# A nanobody at the helical face of a ferritin-like protein

The target is a bacterial protein containing a ferritin-like domain; the sequence shown may be just one domain of it.

Target sequence: MPAVTPKPVKTSDEAEDMLRFDLENEKETIRNYRRRIKQADELNEFALGEDLREILRDEQDHLNALATALGIDTPDPGIAD

Starting nanobody: QVKLQESGGGLVQPGESLTLSCAVSVRGLTPEAMGWYRQAPGKQREMVASITLRGRIKYLDSVKGRFTVSRDNTKNTVKLQMNSLKPEDTAIYYCNAILLRNDELVSYWGQGTQVTVSS

Folding the sequences together gives this model.
């Protein structure tokens, strides 16, 4: 649950900064899972790949929620290099 | 230094059973997936059974109902119970473990153990 009431303008900026930090962390997490899924497929580890896809679905939902809280379109995280 | 040590192979008659076991020596890591592959002379290596850390299992179609894979995460061991063995199951069986290292999935292999089912 979020904090009860946002404080004045300075506190609101801090809350937005924390959400943007969380958004960037979530993007990195998604990139890592996308890369791991590609690796699992290349190794013919399809059971592991299915586990990773289930996790990725949950992470993508979390990214959408963070984007909604920020009032932005959901960004495309890409694949981690 | 990741070491996989297989045991349990041997020569058996058709219809008999064997249990293969493999211990993965690694500190501080639990394999994301463990399993067994086999290779018969003149054939490509094929997956026999795989079990993930979350418990998802996959079998080669020809062994379903006869083979059972399990793992013990406290000892980092994987076992393959092989029942109703057939001459077609004759192969070298390799233990495999998939570890997440430096954000990469890395495959590690044992030396293999021979399973021979007499015809």
């Amino acid at each position: 649950m979020p904090a009860v009431t946002p404080k004045p303008v300075k506190t609101s900026d801090e809350a937005e900064d924390m959400l943007r930090f969380d958004l960037e962390n979530e993007k990195e997490t998604i990139r890592n899972y996308r890369r791991r899924i590609k690796q699992a497929d290349e190794l013919n580890e399809f059971a592991l790949g299915e586990d990773l896809r289930e996790i990725l679905r949950d992470e993508q939902d979390h990214l959408n929620a963070l984007a909604t809280a920020l009032g932005i379109d959901t960004p495309d995280p890409g694949i981690a290099d | 230094q990741v070491k996989l040590q297989e045991s349990g192979g041997g020569l058996v008659q058709p219809g008999e059973s064997l249990t293969l076991s493999c211990a993965v020596s690694v500190r501080g890591l639990t394999p994301e997936a463990m399993g067994w592959y086999r290779q018969a002379p003149g054939k490509q290596r094929e997956m026999v059974a795989s079990i993930t850390l979350r418990g998802r299992i996959k079998y080669l179609d020809s062994v379903k109902g006869r083979f059972t894979v399990s793992r013990d995460n406290t000892k980092n061991t994987v076992k393959l119970q092989m029942n109703s063995l057939k001459p077609e199951d004759t192969a070298i069986y390799y233990c495999n473990a998939i570890l997440l290292r430096n954000d990469e999935l890395v495959s590690y292999w044992g030396q293999g153990t021979q399973v021979t089912v007499s015809s």

The site spans two target helices, one bearing Arg35, Arg36 and Gln39, the other Leu48, Asp51 and Glu54, together with the connecting loop at Asn44 and Glu45. Both chains are numbered sequentially, without an antibody numbering scheme.

Every structure and binding outcome here is a computed prediction, with no affinity measurement behind it. Each round mutates the best design so far, called the incumbent, and is judged against it.

## CDR2 opposite the target's Asp51

Round 1. The binder's Thr52 rests against the target's Ala47, Leu48 and Asp51, and hydrogen-bonds to that aspartate. What does Thr52Arg do?

Prediction: It ranks worse. Arginine forms a salt bridge with Asp51, and the binder's Asp103 gains a backbone hydrogen bond to Gln39. However, the binder's Glu32 and Ala33 leave Leu48, and its Ser50 loses a hydrogen bond to Glu45. The long side chain probably displaces its neighbours.

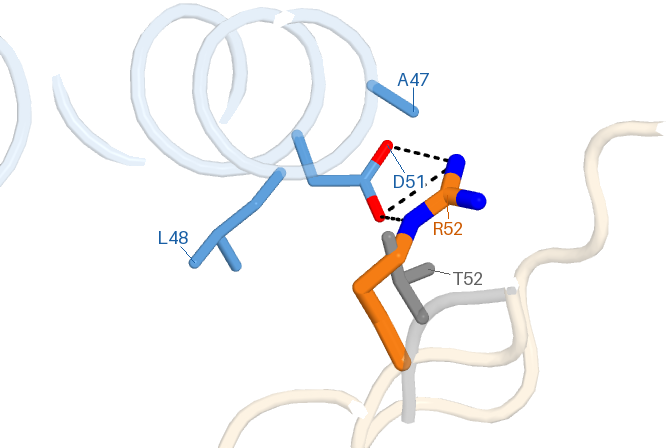
Thr52Arg beside the target's Ala47, Leu48 and Asp51, with the old side chain gray, the new one orange and target residues blue. The close-ups each come from a single predicted structure, whose polar contacts are dashed; the text follows the consensus of the predictions, so the two can differ.

Round 2. Thr52Val keeps threonine's shape but puts a methyl in place of the hydroxyl facing Asp51. How does it compare?

Prediction: The variant scores far below the incumbent. Valine touches the same three target residues but cannot hydrogen-bond to Asp51, suggesting that shape alone is insufficient.

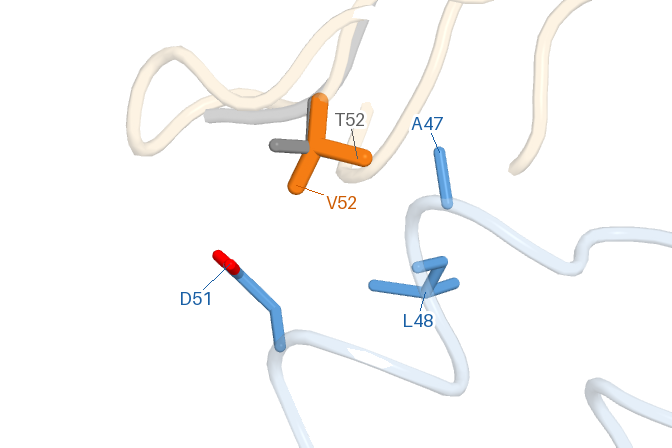
Thr52Val with the target's Ala47, Leu48 and Asp51.

Round 3. What if Thr52Glu brings a carboxylate to the same spot?

Prediction: This is expected to be a much weaker binder, and no reliable pose emerges. A longer, negative side chain would plausibly repel Asp51.

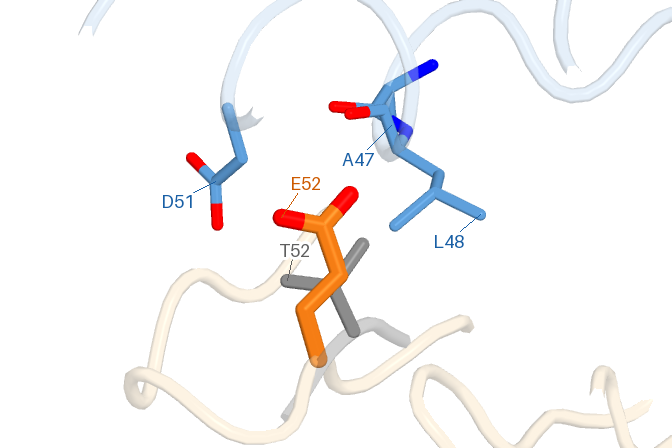
Thr52Glu and the target's Ala47, Leu48 and Asp51.

Round 4. Thr52Ile comes with Leu100Gln in CDR3, where the leucine lies against the target's Arg36. How does the pair fare?

Prediction: It ranks far worse, with no dependable placement on the target. Isoleucine lacks the hydroxyl, as valine does, though its effect cannot be separated from the glutamine's.

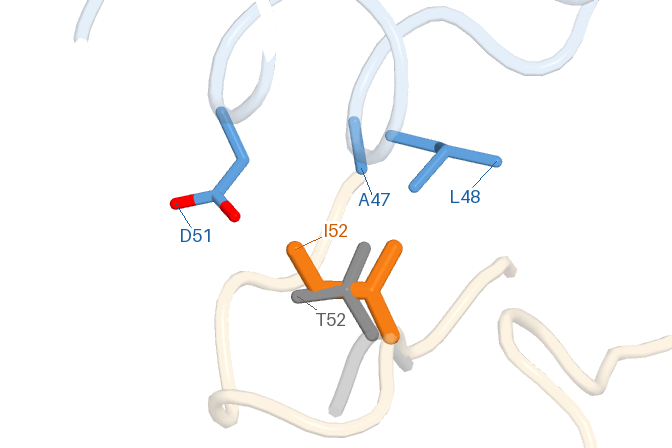
Thr52Ile near the target's Ala47, Leu48 and Asp51.

## Across the three binding loops

Round 5. The binder's Asp103 makes a salt bridge with the target's Arg36 and a backbone hydrogen bond with Arg35. What follows from Asp103Gln?

Prediction: The mutation is predicted to be advantageous, and Gln103 joins the incumbent. It hydrogen-bonds to Asn32 and Arg36, with a backbone bond to Arg36 as well. Its longer reach and ability both to donate and to accept hydrogen bonds may outweigh the lost charge pair.

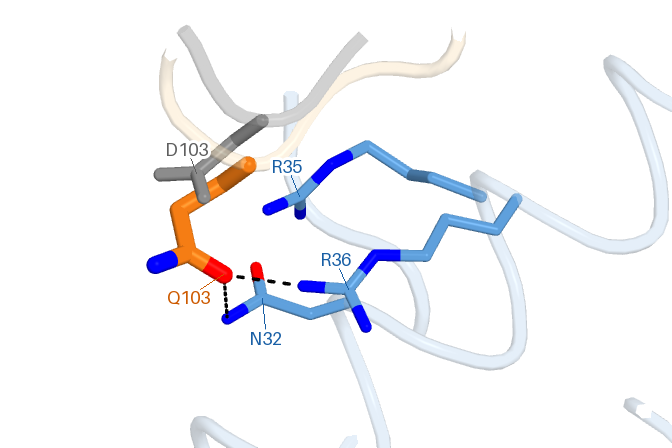
Asp103Gln with the target's Asn32, Arg35 and Arg36.

Round 6. The binder's Arg56 lies along Ala47, Glu50 and Asp51 and forms salt bridges with Asp51 and Glu54, while its Glu104 only grazes Gln39. What about Arg56Tyr with Glu104Met?

Prediction: The pair scores below the incumbent. The nanobody adopts another pose, with Tyr56 on the target's Met18 and Phe21, and Met104 just brushing Ala69. Losing the salt bridges may loosen the original placement, but neither mutation is tested alone.

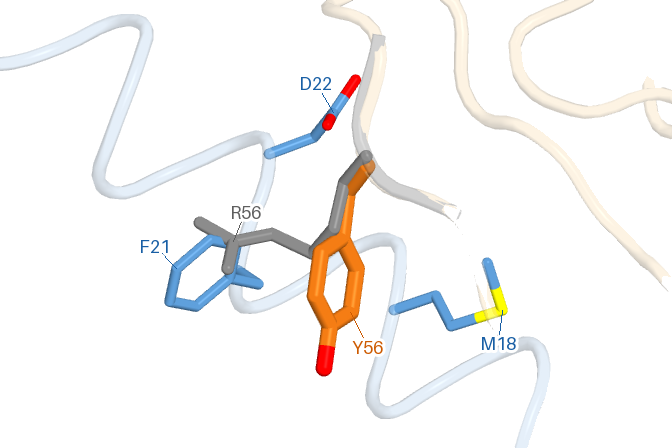
Arg56Tyr near the target's Met18, Phe21 and Asp22, with the incumbent overlaid on the variant.

Round 7. The binder's Glu32, in CDR1, touches Leu48, and its Ser50 hydrogen-bonds to Glu45. How do Glu32Asp and Ser50Ala, each removing one heavy atom, turn out together?

Prediction: They rank worse. The pose shifts, with Asp32 hydrogen-bonding to the target's His62 and Ala50 meeting Met18. Either the shortened acid or the missing hydroxyl could be responsible.

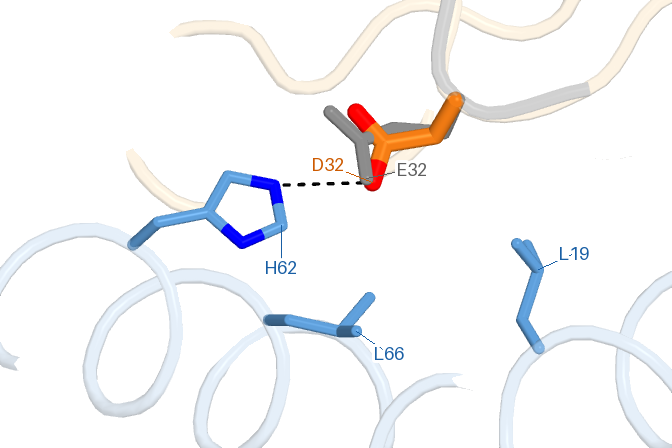
Glu32Asp near the target's Leu19, His62 and Leu66, with the incumbent overlaid on the variant.

Round 8. Glu32Ile swaps the acid beside the target's Leu48 for a hydrophobic side chain. What happens?

Prediction: It is predicted to be severely damaging. Isoleucine still touches Leu48; the binder's Leu105 loses that contact, and its Lys58 picks up Phe46. These modest changes do not explain so large a fall.

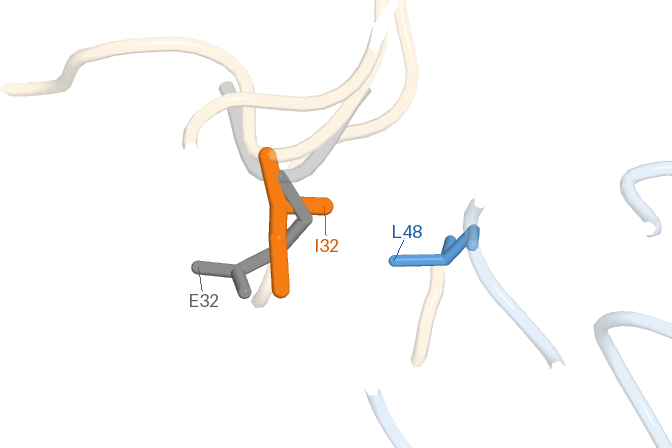
Glu32Ile beside the target's Leu48.

Round 9. The binder's Leu105 nestles among Arg36, Gln39, Ala40 and Leu48, with a backbone hydrogen bond to Gln39. How does Leu105Tyr perform?

Prediction: A weaker binder is expected. Tyrosine reaches the target's Leu52 but gives up Ala40. The binder's Glu32 also leaves Leu48, and Gln103 loses its bond to Asn32 and its backbone bond to Arg36. The ring seems too bulky to fit without disturbing CDR3.

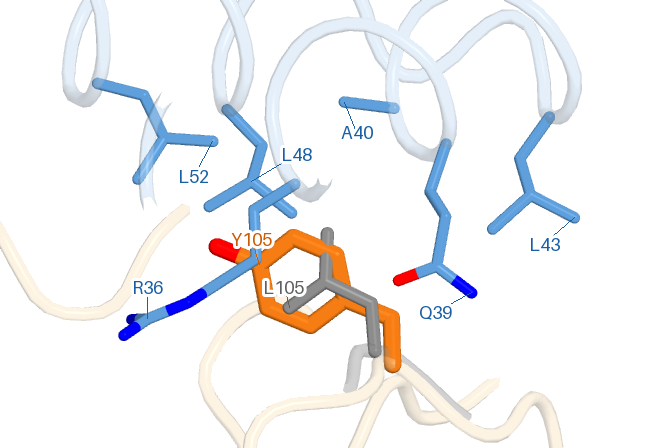
Leu105Tyr among the target's Arg36, Gln39, Ala40, Leu43, Leu48 and Leu52.

Round 10. Thr52Asn offers an amide in place of the hydroxyl bonded to the target's Asp51. Where does it rank?

Prediction: Far below the incumbent, and without a trustworthy pose. Polarity alone is apparently insufficient too: this position seems to need threonine's compact shape and hydroxyl together.

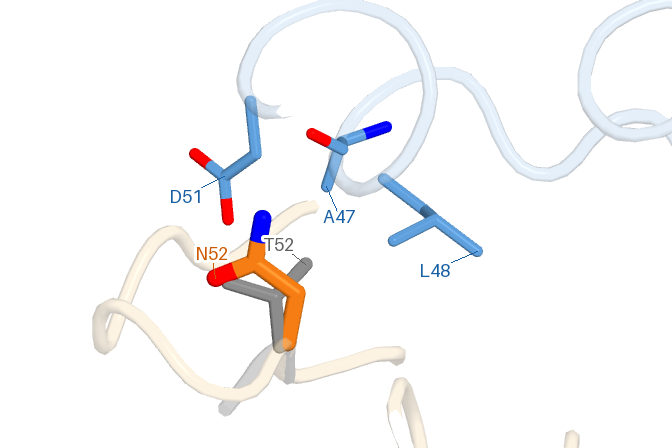
Thr52Asn overlaid on the incumbent's pose, beside the target's Ala47, Leu48 and Asp51.

## CDR3 along the target's Arg36 helix

Round 11. The binder's Leu100 leans on Arg36, and its Glu104 scarcely reaches Gln39. What comes of Leu100Arg with Glu104Gln?

Prediction: The combination ranks much worse and yields no convincing complex. A new positive charge near the target's Arg35 and Arg36 could be repelled, although the two mutations are not separated.

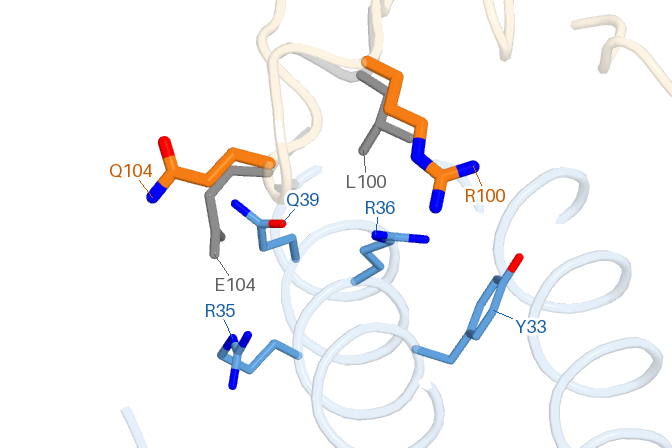
Leu100Arg and Glu104Gln overlaid on the incumbent's pose, near the target's Tyr33, Arg35, Arg36 and Gln39.

Round 12. At the same two positions, facing Arg36 and Gln39, what do Leu100Ile and Glu104Asn give?

Prediction: This design scores above the incumbent, and both mutations carry forward. Ile100 keeps the Arg36 contact, Asn104 hydrogen-bonds to Arg35 and Gln39 while packing against the latter, and Gln103 settles against Asn32. The short amide's new bonds are a plausible reason, but the gain belongs to the pair.

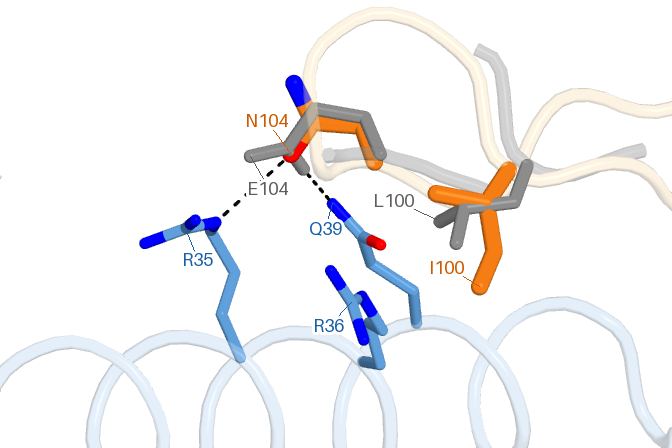
Glu104Asn and Leu100Ile with the target's Arg35, Arg36 and Gln39.

Round 13. The binder's Asn96 hardly touches Glu45, and its Asn102 has no consistent target partner. What is the effect of Asn96Gln with Asn102Gly?

Prediction: The pair is predicted to be damaging. Gln96 stays marginal. New hydrogen bonds appear: Gly102 to Arg36 and the binder's Arg54 to Asp51, both involving backbone, and Gln103 to Arg35. Yet Gln103 loses bonds to Asn32 and Arg36, and Asn104 its bond to Arg35. Glycine's flexibility may rearrange the loop, though its role is not isolated.

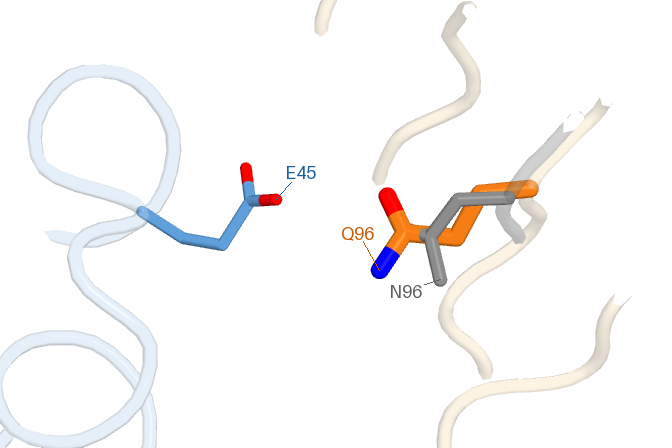
Asn96Gln beside the target's Glu45.

Round 14. Leu105Gln puts a polar side chain of similar size amid the target's Arg36, Gln39, Ala40 and Leu48. How does that go?

Prediction: It is expected to be a far weaker binder, and its position on the target is uncertain. Together with the tyrosine result, this suggests a pocket suited to a medium-sized aliphatic group.

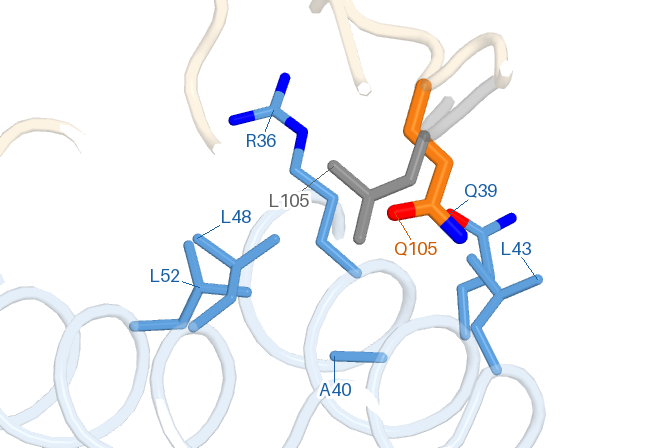
Leu105Gln overlaid on the incumbent's pose, among the target's Arg36, Gln39, Ala40, Leu43, Leu48 and Leu52.

## The flanks of the site

Round 15. The binder's Arg54 touches Asp51 and Ile55 and forms a salt bridge with the target's Glu54, while Ile100 rests on Arg36. What do Arg54Met and Ile100Gln do?

Prediction: They are predicted to be tolerated, ranking about level, so the incumbent stays. Met54 retains only Asp51, while Gln100 both touches and hydrogen-bonds to Arg36. Gln103 loses its bond to Asn32, and Asn104 its packing against Gln39. Gains and losses may cancel. Glutamine's acceptability here also points to Thr52Ile as the likelier problem in round 4.

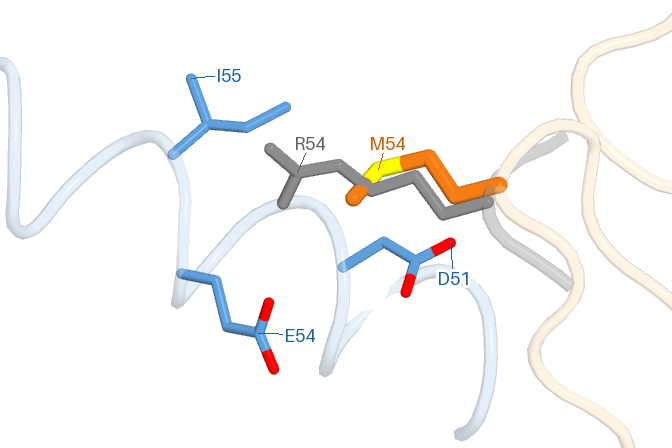
Arg54Met with the target's Asp51, Glu54 and Ile55.

Round 16. The binder's Lys58, in CDR2, only skims Ala47, and its Ser107, in CDR3, only skims Leu43. What about Lys58Gln with Ser107Val?

Prediction: The pair ranks better and is kept. Gln58 hydrogen-bonds to the backbone of Asn44, Phe46 and Ala47 and lies against Phe46, while Val107 meets Leu43. The binder's Met47 gains contact with Glu45, and Arg54 a backbone bond to Asp51, although Glu32 and Leu105 leave Leu48. An amide suits exposed backbone and valine suits a leucine, so either or both may contribute.

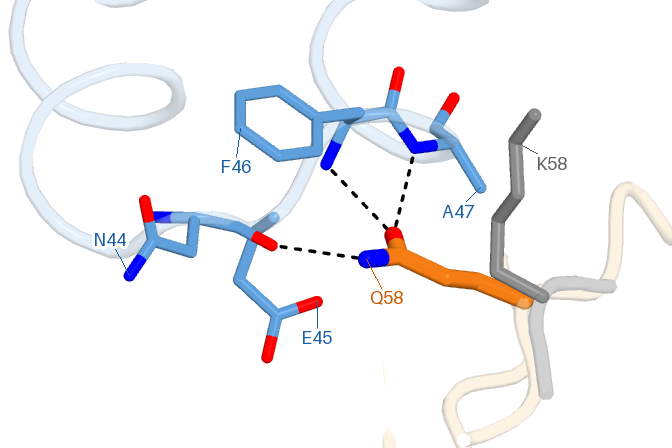
Lys58Gln with the target's Asn44, Glu45, Phe46 and Ala47.

## What this target wants

The best design overall carries Lys58Gln, Leu100Ile, Asp103Gln, Glu104Asn and Ser107Val. It ranks far better than the start, and its interface is predicted with confidence.

Final nanobody: QVKLQESGGGLVQPGESLTLSCAVSVRGLTPEAMGWYRQAPGKQREMVASITLRGRIQYLDSVKGRFTVSRDNTKNTVKLQMNSLKPEDTAIYYCNAILIRNQNLVVYWGQGTQVTVSS

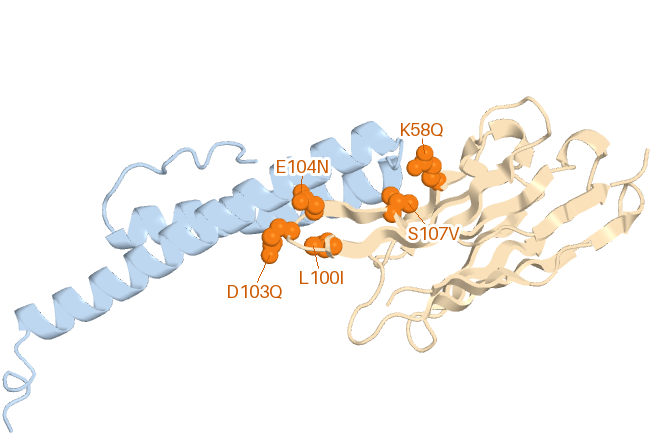
The whole final complex, with the target pale blue, the binder pale orange and side chains that differ from the start as orange spheres.

Against the acidic helix, the predictions favor threonine at binder position 52, bonded to Asp51, with Arg56 supplying salt bridges nearby; Arg54 appears more negotiable. At the connecting loop, the favored design keeps Tyr37 and Ser50 bonded to Glu45 and adds Gln58 to engage the backbone.

Against the arginine-bearing helix, the predictions favor neutral amides at binder positions 103 and 104, leucine at 105, and aliphatic side chains at 100 and 107, with room for glutamine at 100. Among the five retained mutations, only Asp103Gln is supported on its own.

The predictions argue against replacing Thr52, placing a bulky or polar residue at 105, or putting isoleucine at 32. More tentatively, since these mutations come in pairs, they disfavor arginine at 100, glycine at 102, and removing Arg56 or the Ser50 hydroxyl.